Biochemist: A lone lysine sits among acidic and hydrophobic residues at this site on the YcgL domain-containing protein BFR57_06410, from Idiomarinaceae.

The target sequence is: MLCDVFKSSKKSDTYLYLPLGSEFDELPEALVNHFGTPQKIMTINLDKRDQLARISVEELKQHLVEPGYYLQLPPQQESML

The starting antibody Fv, numbered sequentially along each chain, is: VH: QVQLVQSGAEVKKPGSSVKVSCKASGGTLNKGRVSWVRQAPGQGLEWMGWILLLSKAANYAQKFQGRVIITADESSNTAYMELNSLKSEDTAVYYCAKRDNSLYSSDGKRRGPLLDIWGQGTMVTVSS VL: DIVLTQTPLSLPVSLGDQASISCRSSQSLLDIDGSNLLHWYLQKPGQSPKLLIYKASNRFSGVPDRFSGSGSGTDFTLKISRVEAEDLGVYFCSQNLHGPRFTFGAGTKLELK

Structure prediction before any mutation:
Amino acid sequence: MLCDVFKSSKKSDTYLYLPLGSEFDELPEALVNHFGTPQKIMTINLDKRDQLARISVEELKQHLVEPGYYLQLPPQQESML
Amino acid sequence: QVQLVQSGAEVKKPGSSVKVSCKASGGTLNKGRVSWVRQAPGQGLEWMGWILLLSKAANYAQKFQGRVIITADESSNTAYMELNSLKSEDTAVYYCAKRDNSLYSSDGKRRGPLLDIWGQGTMVTVSS
Amino acid sequence: DIVLTQTPLSLPVSLGDQASISCRSSQSLLDIDGSNLLHWYLQKPGQSPKLLIYKASNRFSGVPDRFSGSGSGTDFTLKISRVEAEDLGVYFCSQNLHGPRFTFGAGTKLELK
Repeated sequence: MLCDVFKSSKKSDTYLYLPLGSEFDELPEALVNHFGTPQKIMTINLDKRDQLARISVEELKQHLVEPGYYLQLPPQQESML
Repeated sequence: QVQLVQSGAEVKKPGSSVKVSCKASGGTLNKGRVSWVRQAPGQGLEWMGWILLLSKAANYAQKFQGRVIITADESSNTAYMELNSLKSEDTAVYYCAKRDNSLYSSDGKRRGPLLDIWGQGTMVTVSS
Repeated sequence: DIVLTQTPLSLPVSLGDQASISCRSSQSLLDIDGSNLLHWYLQKPGQSPKLLIYKASNRFSGVPDRFSGSGSGTDFTLKISRVEAEDLGVYFCSQNLHGPRFTFGAGTKLELK
């Protein structure tokens, strides 16, 4: 599974993971407004890894299937979602 | 404009499998999801799942989890739906559908994930 | 899963009549951005479904203004101000509150008396 990673223009240390081919405008409007203009920083092949810095690949894949994205907040804010 | 062309009608026996194809013409399937929806004779619409061609990410409705496999071939611009362990209740028209990304922002509103391009449908009949 | 209940299941009309179709959701379809993720499709005889109304009240491109959608939360209505022959078929409501996972109502058949 290929995945795009975006950095938030509005929020420090805030990243959005989307499965490759997913459109940003399909996301909830409140998420898009909160996140701001996305800056794509990389594409990851999730089949080449078991773990990322803060989430397992298995767990990330579940989020990329439902709800279709993964919003990574700074460590103190992640539990609020 | 993207058009979705599906494979022809099939007659299957209970316990067998069917694989329906959905090929795009006039564009590519690489943007957005391809969804599969079925309709039993005289019944409503039932969502089965979706796939993103580039990522290979797929999602299935709980009812079909374990029986449906949705796949894609980027080189042929084609999505597939395979349904296993067929029963008579699986007799239906099977549709592929997707969002038309070229129209989604024309009115200045975000549309979200919608189904506004549909294939012609593929009749699958399951009978002994 | 979210269940959508349509009423009536069959709606006999004469051409020129006003028609009203109801869709009730087992859960609120109000998203965190204040939009209602309820959509309406028309399936004409022998055809694939076509999108009419998205997010409860927005007409899709090319849809005549005789079609209008209303409602919020759990209760939604599709109205046709003057039924034409091309409007005959089955109307489905649909929701996608939890992303691109859809459910559909059972349909309302709009047919001539």

Structural biologist: The structures and binding effects are all computed, and would need confirming by experiment.

Biochemist: The first trial pairs heavy-chain Ala57Trp, in CDR-H2, with heavy-chain Asn101His, in CDR-H3. What happens?

Structural biologist: The start has no reliable pose, so the old contacts are unknown. The pair ranks better and becomes the incumbent, the design on which further substitutions build. The tryptophan lies against target Met1, Pro19, Leu64 and Val65, a hydrophobic patch suited to its ring, while the histidine hydrogen-bonds to target Glu23. Either could be responsible.

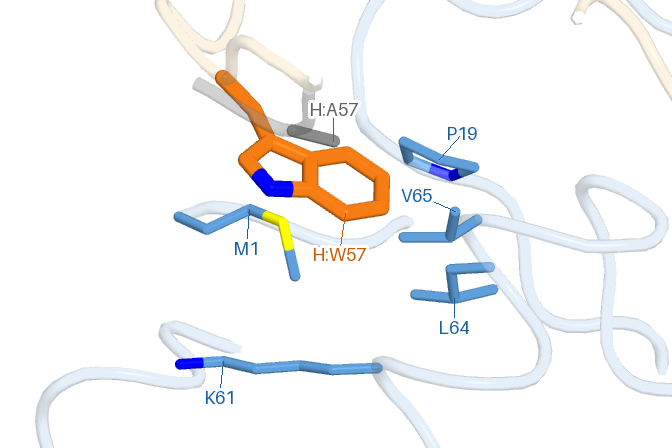
Heavy-chain Ala57Trp, old side chain gray and new orange, with target Met1, Pro19, Leu64 and Val65 in blue. Dashes in these pictures mark polar contacts in a single prediction; only those that persist from model to model count as bonds in the text.

Biochemist: What about light-chain Pro100Tyr, where the CDR-L3 proline grazes target Val65 and Pro67?

Structural biologist: Predicted binding is improved, and the tyrosine stays. It hydrogen-bonds to target Glu26, probably helping by offering the acid a donor that proline lacks.

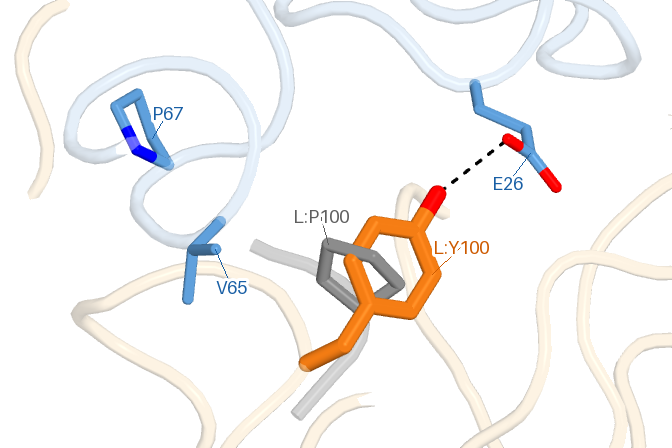
Light-chain Pro100Tyr with target Glu26, Val65 and Pro67.

Biochemist: In CDR-L1, light-chain Ile32 rests on target Pro28. How does Ile32Phe fare?

Structural biologist: It is predicted to bind more tightly and is kept. The ring covers target Pro28 and Ala30, suggesting that broader nonpolar packing helps.

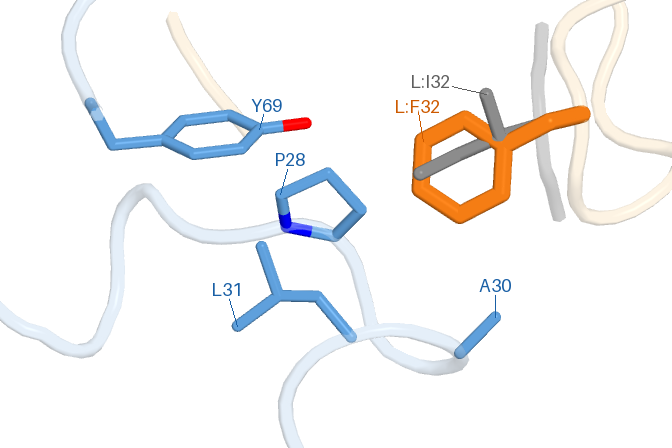
Light-chain Ile32Phe with target Pro28, Ala30, Leu31 and Tyr69.

Biochemist: And light-chain His98Leu, where the histidine lies against target Glu66?

Structural biologist: It ranks far worse, so the incumbent stands. Leucine still meets that glutamate, but a purely nonpolar group is probably a poor neighbor for its charge.

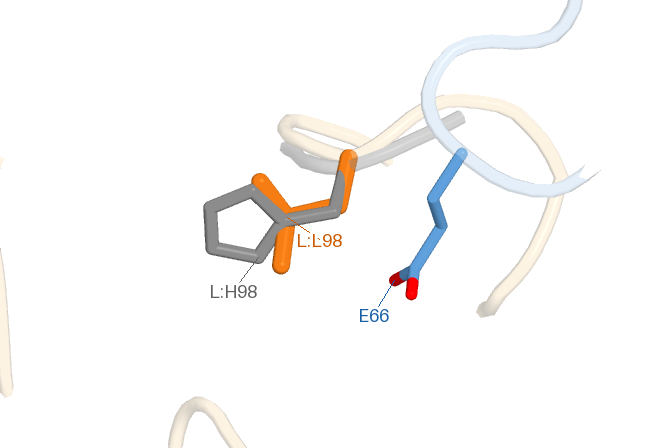
Light-chain His98Leu with target Glu66.

Biochemist: Heavy-chain Lys31 contacts target Glu23, and light-chain Arg101 forms a salt bridge with target Glu66. What do Lys31His and Arg101Glu do together?

Structural biologist: Predicted binding is greatly reduced, and both are dropped. The histidine hydrogen-bonds to target Glu23, but the bridge to target Glu66 disappears. I suspect repulsion between acids, though neither substitution is isolated.

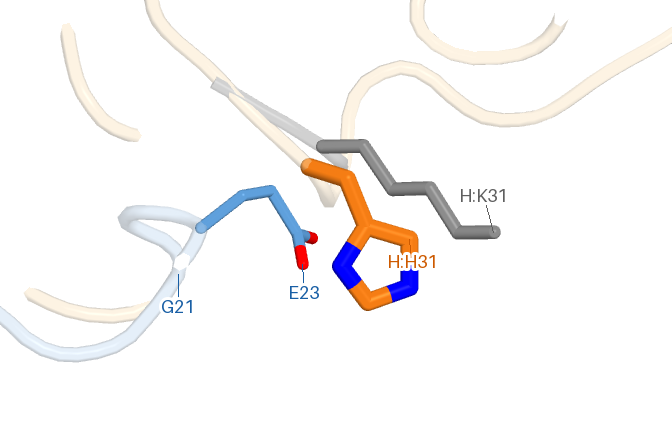
Heavy-chain Lys31His with target Gly21 and Glu23.

Biochemist: Heavy-chain Gly112 skims target Asp25 and Glu26. What follows from Gly112Asn?

Structural biologist: The design ranks far worse and is discarded. Asparagine only brushes target Glu26 and Pro28, while heavy-chain Arg33 and Arg110 lose hydrogen bonds to the target backbone. CDR-H3 may need glycine's flexibility here.

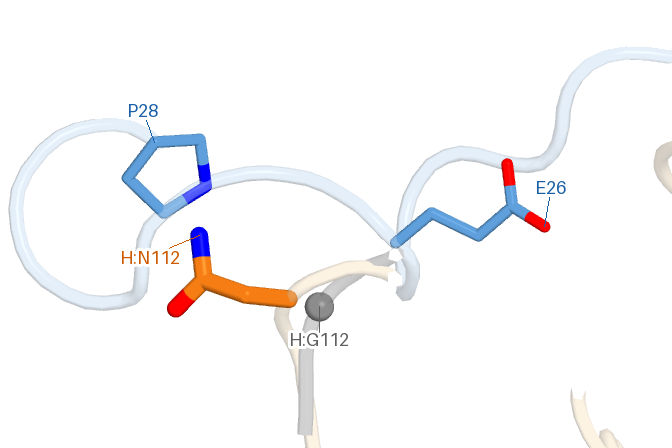
Heavy-chain Gly112Asn with target Glu26 and Pro28.

Biochemist: Suppose heavy-chain Arg110Glu and Pro113Ile come with light-chain Gly99Pro?

Structural biologist: The arginine hydrogen-bonds to the backbone of target Phe24 and touches target Glu29 and Val32. The old proline and glycine graze target Glu26 and Pro67, respectively. The trio ranks far worse and is rejected. No dependable pose remains, so adding an acid near an acidic surface and altering loop shape are only possible causes.

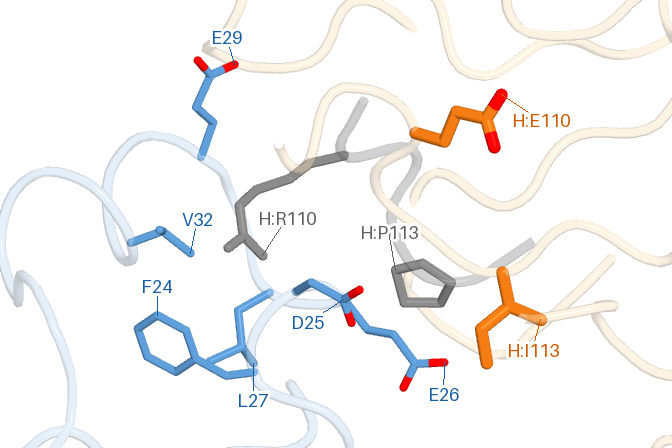
Heavy-chain Arg110Glu and Pro113Ile with target Phe24, Glu26, Glu29 and Val32.

Biochemist: Heavy-chain Leu53 has no consistent target contact. What does Leu53Ala do?

Structural biologist: It is predicted to improve binding and carries forward. Alanine has no consistent contact either, but heavy-chain Ser55 gains a hydrogen bond to the backbone of target Leu20. That bond also appears in losing designs, so the cause is uncertain.

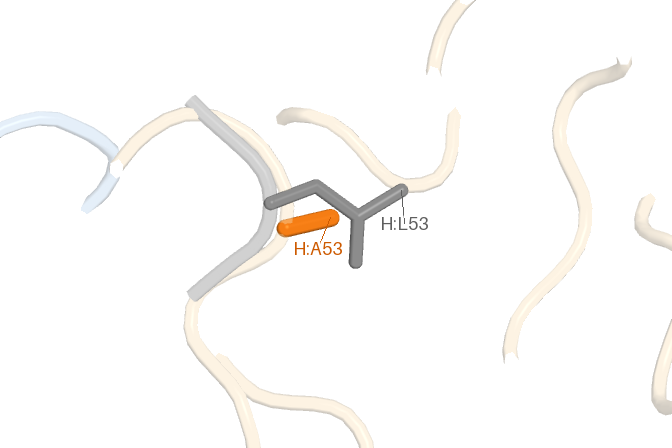
Heavy-chain Leu53Ala, with no target residue near enough to draw.

Biochemist: Heavy-chain Asn30 brushes target Gly21, and light-chain Asp33 brushes target Pro28, Glu29 and Ala30. How about Asn30Asp with Asp33Ile?

Structural biologist: That design is predicted to bind more weakly and is set aside. The new aspartate still skims target Gly21, and isoleucine settles against target Pro28 and Ala30. These contacts don't explain the loss.

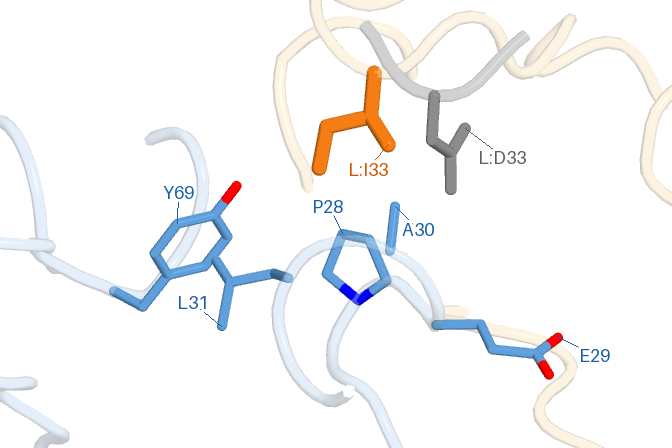
Light-chain Asp33Ile with target Pro28, Glu29 and Ala30.

Biochemist: And light-chain Asp33Gly alone, replacing that same aspartate?

Structural biologist: Predicted binding is essentially unchanged, and the incumbent stays. Glycine just reaches target Ala30, and the aspartate seems dispensable.

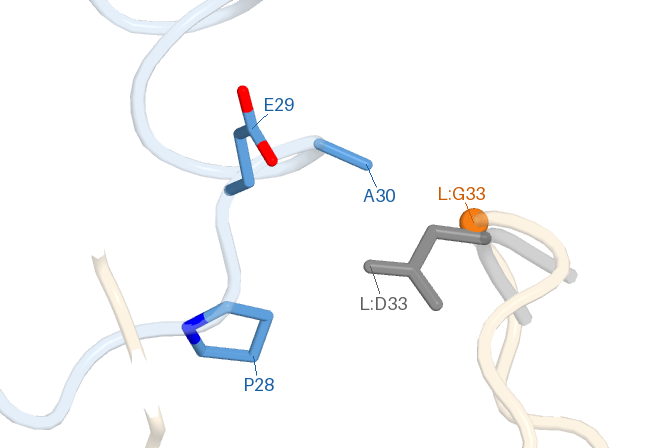
Light-chain Asp33Gly with target Pro28, Glu29 and Ala30.

Biochemist: What if light-chain Asp33Gly joins heavy-chain Gly108Ser and Pro113Ala? Heavy-chain Gly108 has no lasting contact, and the proline grazes target Glu26.

Structural biologist: Together they rank better, and all three enter the incumbent. Serine hydrogen-bonds to target Asp25, alanine makes a backbone-to-backbone hydrogen bond with target Glu26, and the new glycine skims target Ala30. Alanine has the backbone NH that proline lacks, a plausible advantage that this trial doesn't isolate.

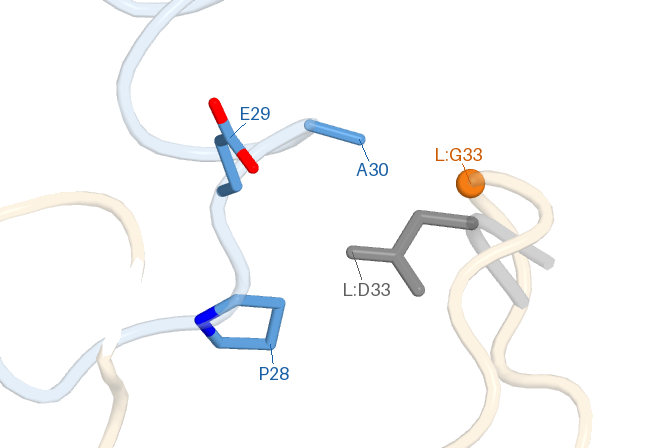
Light-chain Asp33Gly with target Pro28, Glu29 and Ala30.

Biochemist: Heavy-chain His101 now touches target Glu23 and hydrogen-bonds to target Asp25 and Glu26. What does the reversion His101Asn show?

Structural biologist: It ranks about the same, and histidine remains. Asparagine makes only glancing contact with target Glu23 and Glu26, so those hydrogen bonds apparently add little.

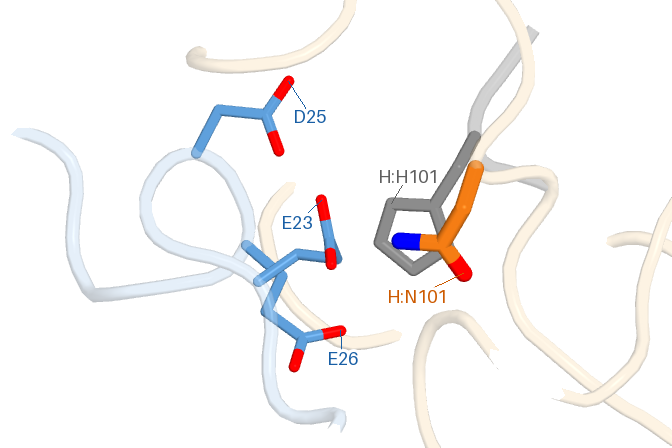
Heavy-chain His101Asn with target Glu23, Asp25 and Glu26.

Biochemist: And the reversion heavy-chain Trp57Ala, where the ring covers target Met1, Pro19, Leu64 and Val65?

Structural biologist: Predicted binding is reduced, so tryptophan stays. Alanine reaches only target Met1, which supports the idea that covering this patch matters.

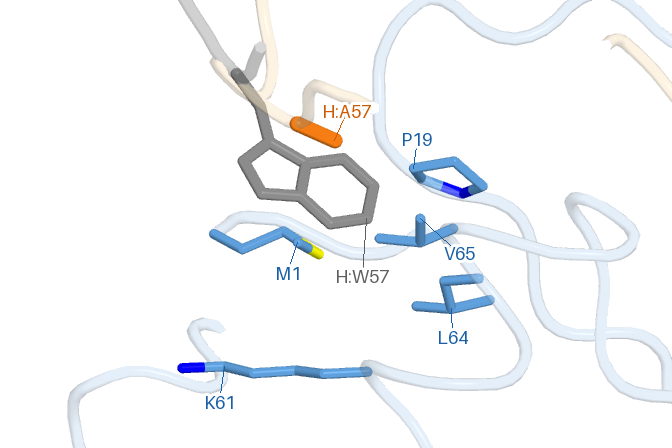
Heavy-chain Trp57Ala with target Met1, Pro19, Leu64 and Val65.

Biochemist: In CDR-H1, heavy-chain Gly32 shares a backbone hydrogen bond with target Gly21. What comes of Gly32Phe?

Structural biologist: It is predicted to impair binding severely and is dropped. The bond is gone, and phenylalanine scarcely meets target Gly21. Its bulk probably holds the backbones apart.

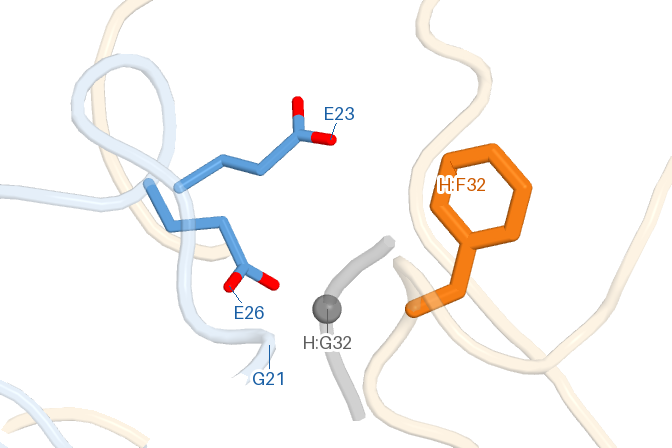
Heavy-chain Gly32Phe with target Gly21, Glu23 and Glu26.

Biochemist: Heavy-chain Ser108 hydrogen-bonds to target Asp25. How does Ser108Gly compare?

Structural biologist: It ranks roughly level, leaving the incumbent in place. Glycine makes no stable contact, so the serine's bond seems to matter little.

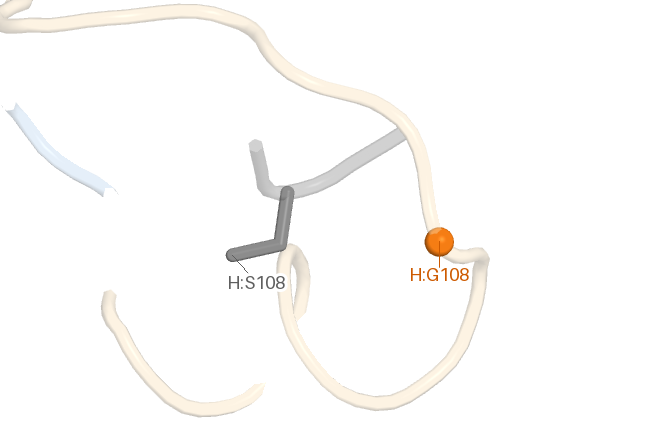
Heavy-chain Ser108Gly, with the old binder overlaid on the new pose and no target residue close enough to draw.

Biochemist: What about heavy-chain Gly32Leu, at the glycine paired with target Gly21?

Structural biologist: It ranks worse, and glycine is retained. Leucine has no steady contact, and the backbone bond is again lost. Both larger residues appear to obstruct a close approach.

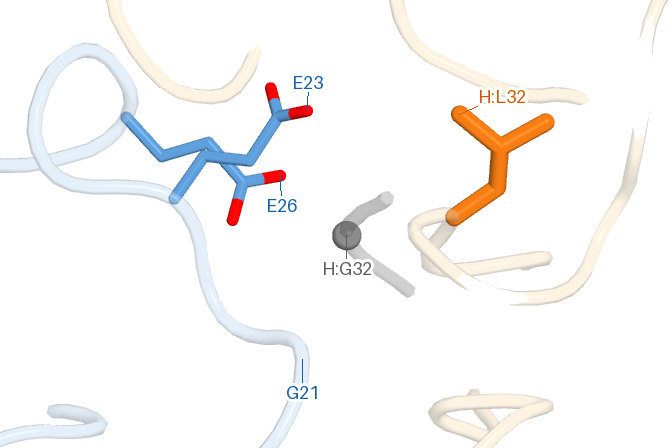
Heavy-chain Gly32Leu with target Gly21, Glu23 and Glu26.

Biochemist: And heavy-chain Ser108Ile, at the serine bonded to target Asp25?

Structural biologist: Predicted binding is about unchanged, so serine stays. Isoleucine merely grazes that aspartate, again suggesting a tolerant position.

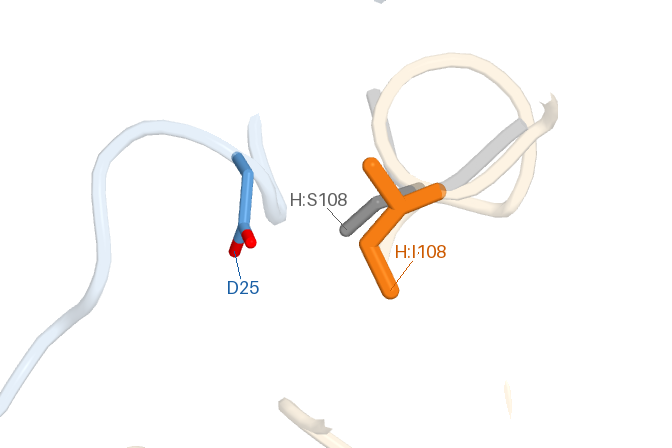
Heavy-chain Ser108Ile with target Asp25.

Biochemist: Heavy-chain Ala113 pairs its backbone with that of target Glu26. What does Ala113Val do?

Structural biologist: It ranks alongside the incumbent and isn't adopted. Valine keeps the bond and adds packing against that glutamate, while heavy-chain hydrogen bonds to target Asp25 are lost. The backbone may matter more here than the side chain.

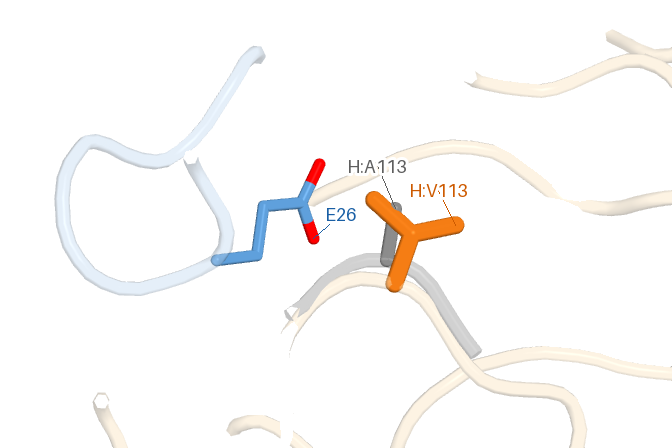
Heavy-chain Ala113Val with target Glu26.

Biochemist: Which design is best overall?

Structural biologist: The one carrying heavy-chain Leu53Ala, Ala57Trp, Asn101His, Gly108Ser and Pro113Ala, with light-chain Ile32Phe, Asp33Gly and Pro100Tyr. It ranks far better than the start, and its interface is confidently predicted.

Its sequence is: VH: QVQLVQSGAEVKKPGSSVKVSCKASGGTLNKGRVSWVRQAPGQGLEWMGWILALSKWANYAQKFQGRVIITADESSNTAYMELNSLKSEDTAVYYCAKRDHSLYSSDSKRRGALLDIWGQGTMVTVSS VL: DIVLTQTPLSLPVSLGDQASISCRSSQSLLDFGGSNLLHWYLQKPGQSPKLLIYKASNRFSGVPDRFSGSGSGTDFTLKISRVEAEDLGVYFCSQNLHGYRFTFGAGTKLELK

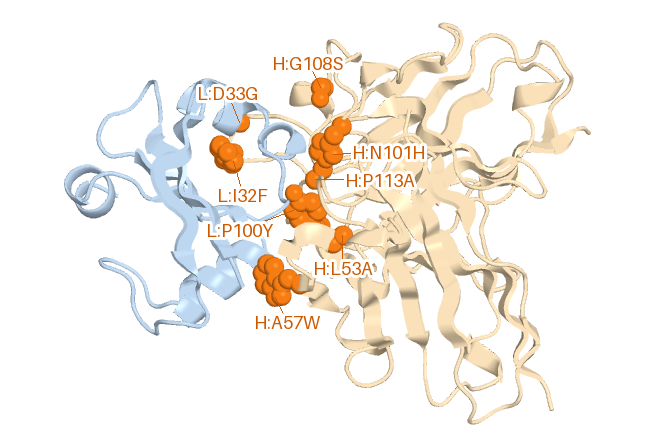
The final complex, target pale blue and binder pale orange, with side chains that differ from the start as orange spheres.

Biochemist: So what does this target want from a binder?

Structural biologist: The predictions favor three aromatics: heavy-chain Trp57 on the hydrophobic patch around target Pro19 and Leu64, light-chain Phe32 over target Pro28 and Ala30, and light-chain Tyr100 hydrogen-bonding to target Glu26. They also favor backbone pairing, through glycine at heavy-chain 32 and, probably, an available NH at heavy-chain 113, where alanine and valine both serve. Alanine is preferred to leucine at heavy-chain 53, while heavy-chain 101 and 108 tolerate the substitutions tried.

Around the target's acids, the models lean toward polar or basic partners, including light-chain His98 and, less certainly, light-chain Arg101 and heavy-chain Arg110. They argue against leucine at light-chain 98, bulk at heavy-chain 32 and asparagine at heavy-chain 112. Turning those two arginines into acids also looks best avoided, though that evidence comes only from combined substitutions.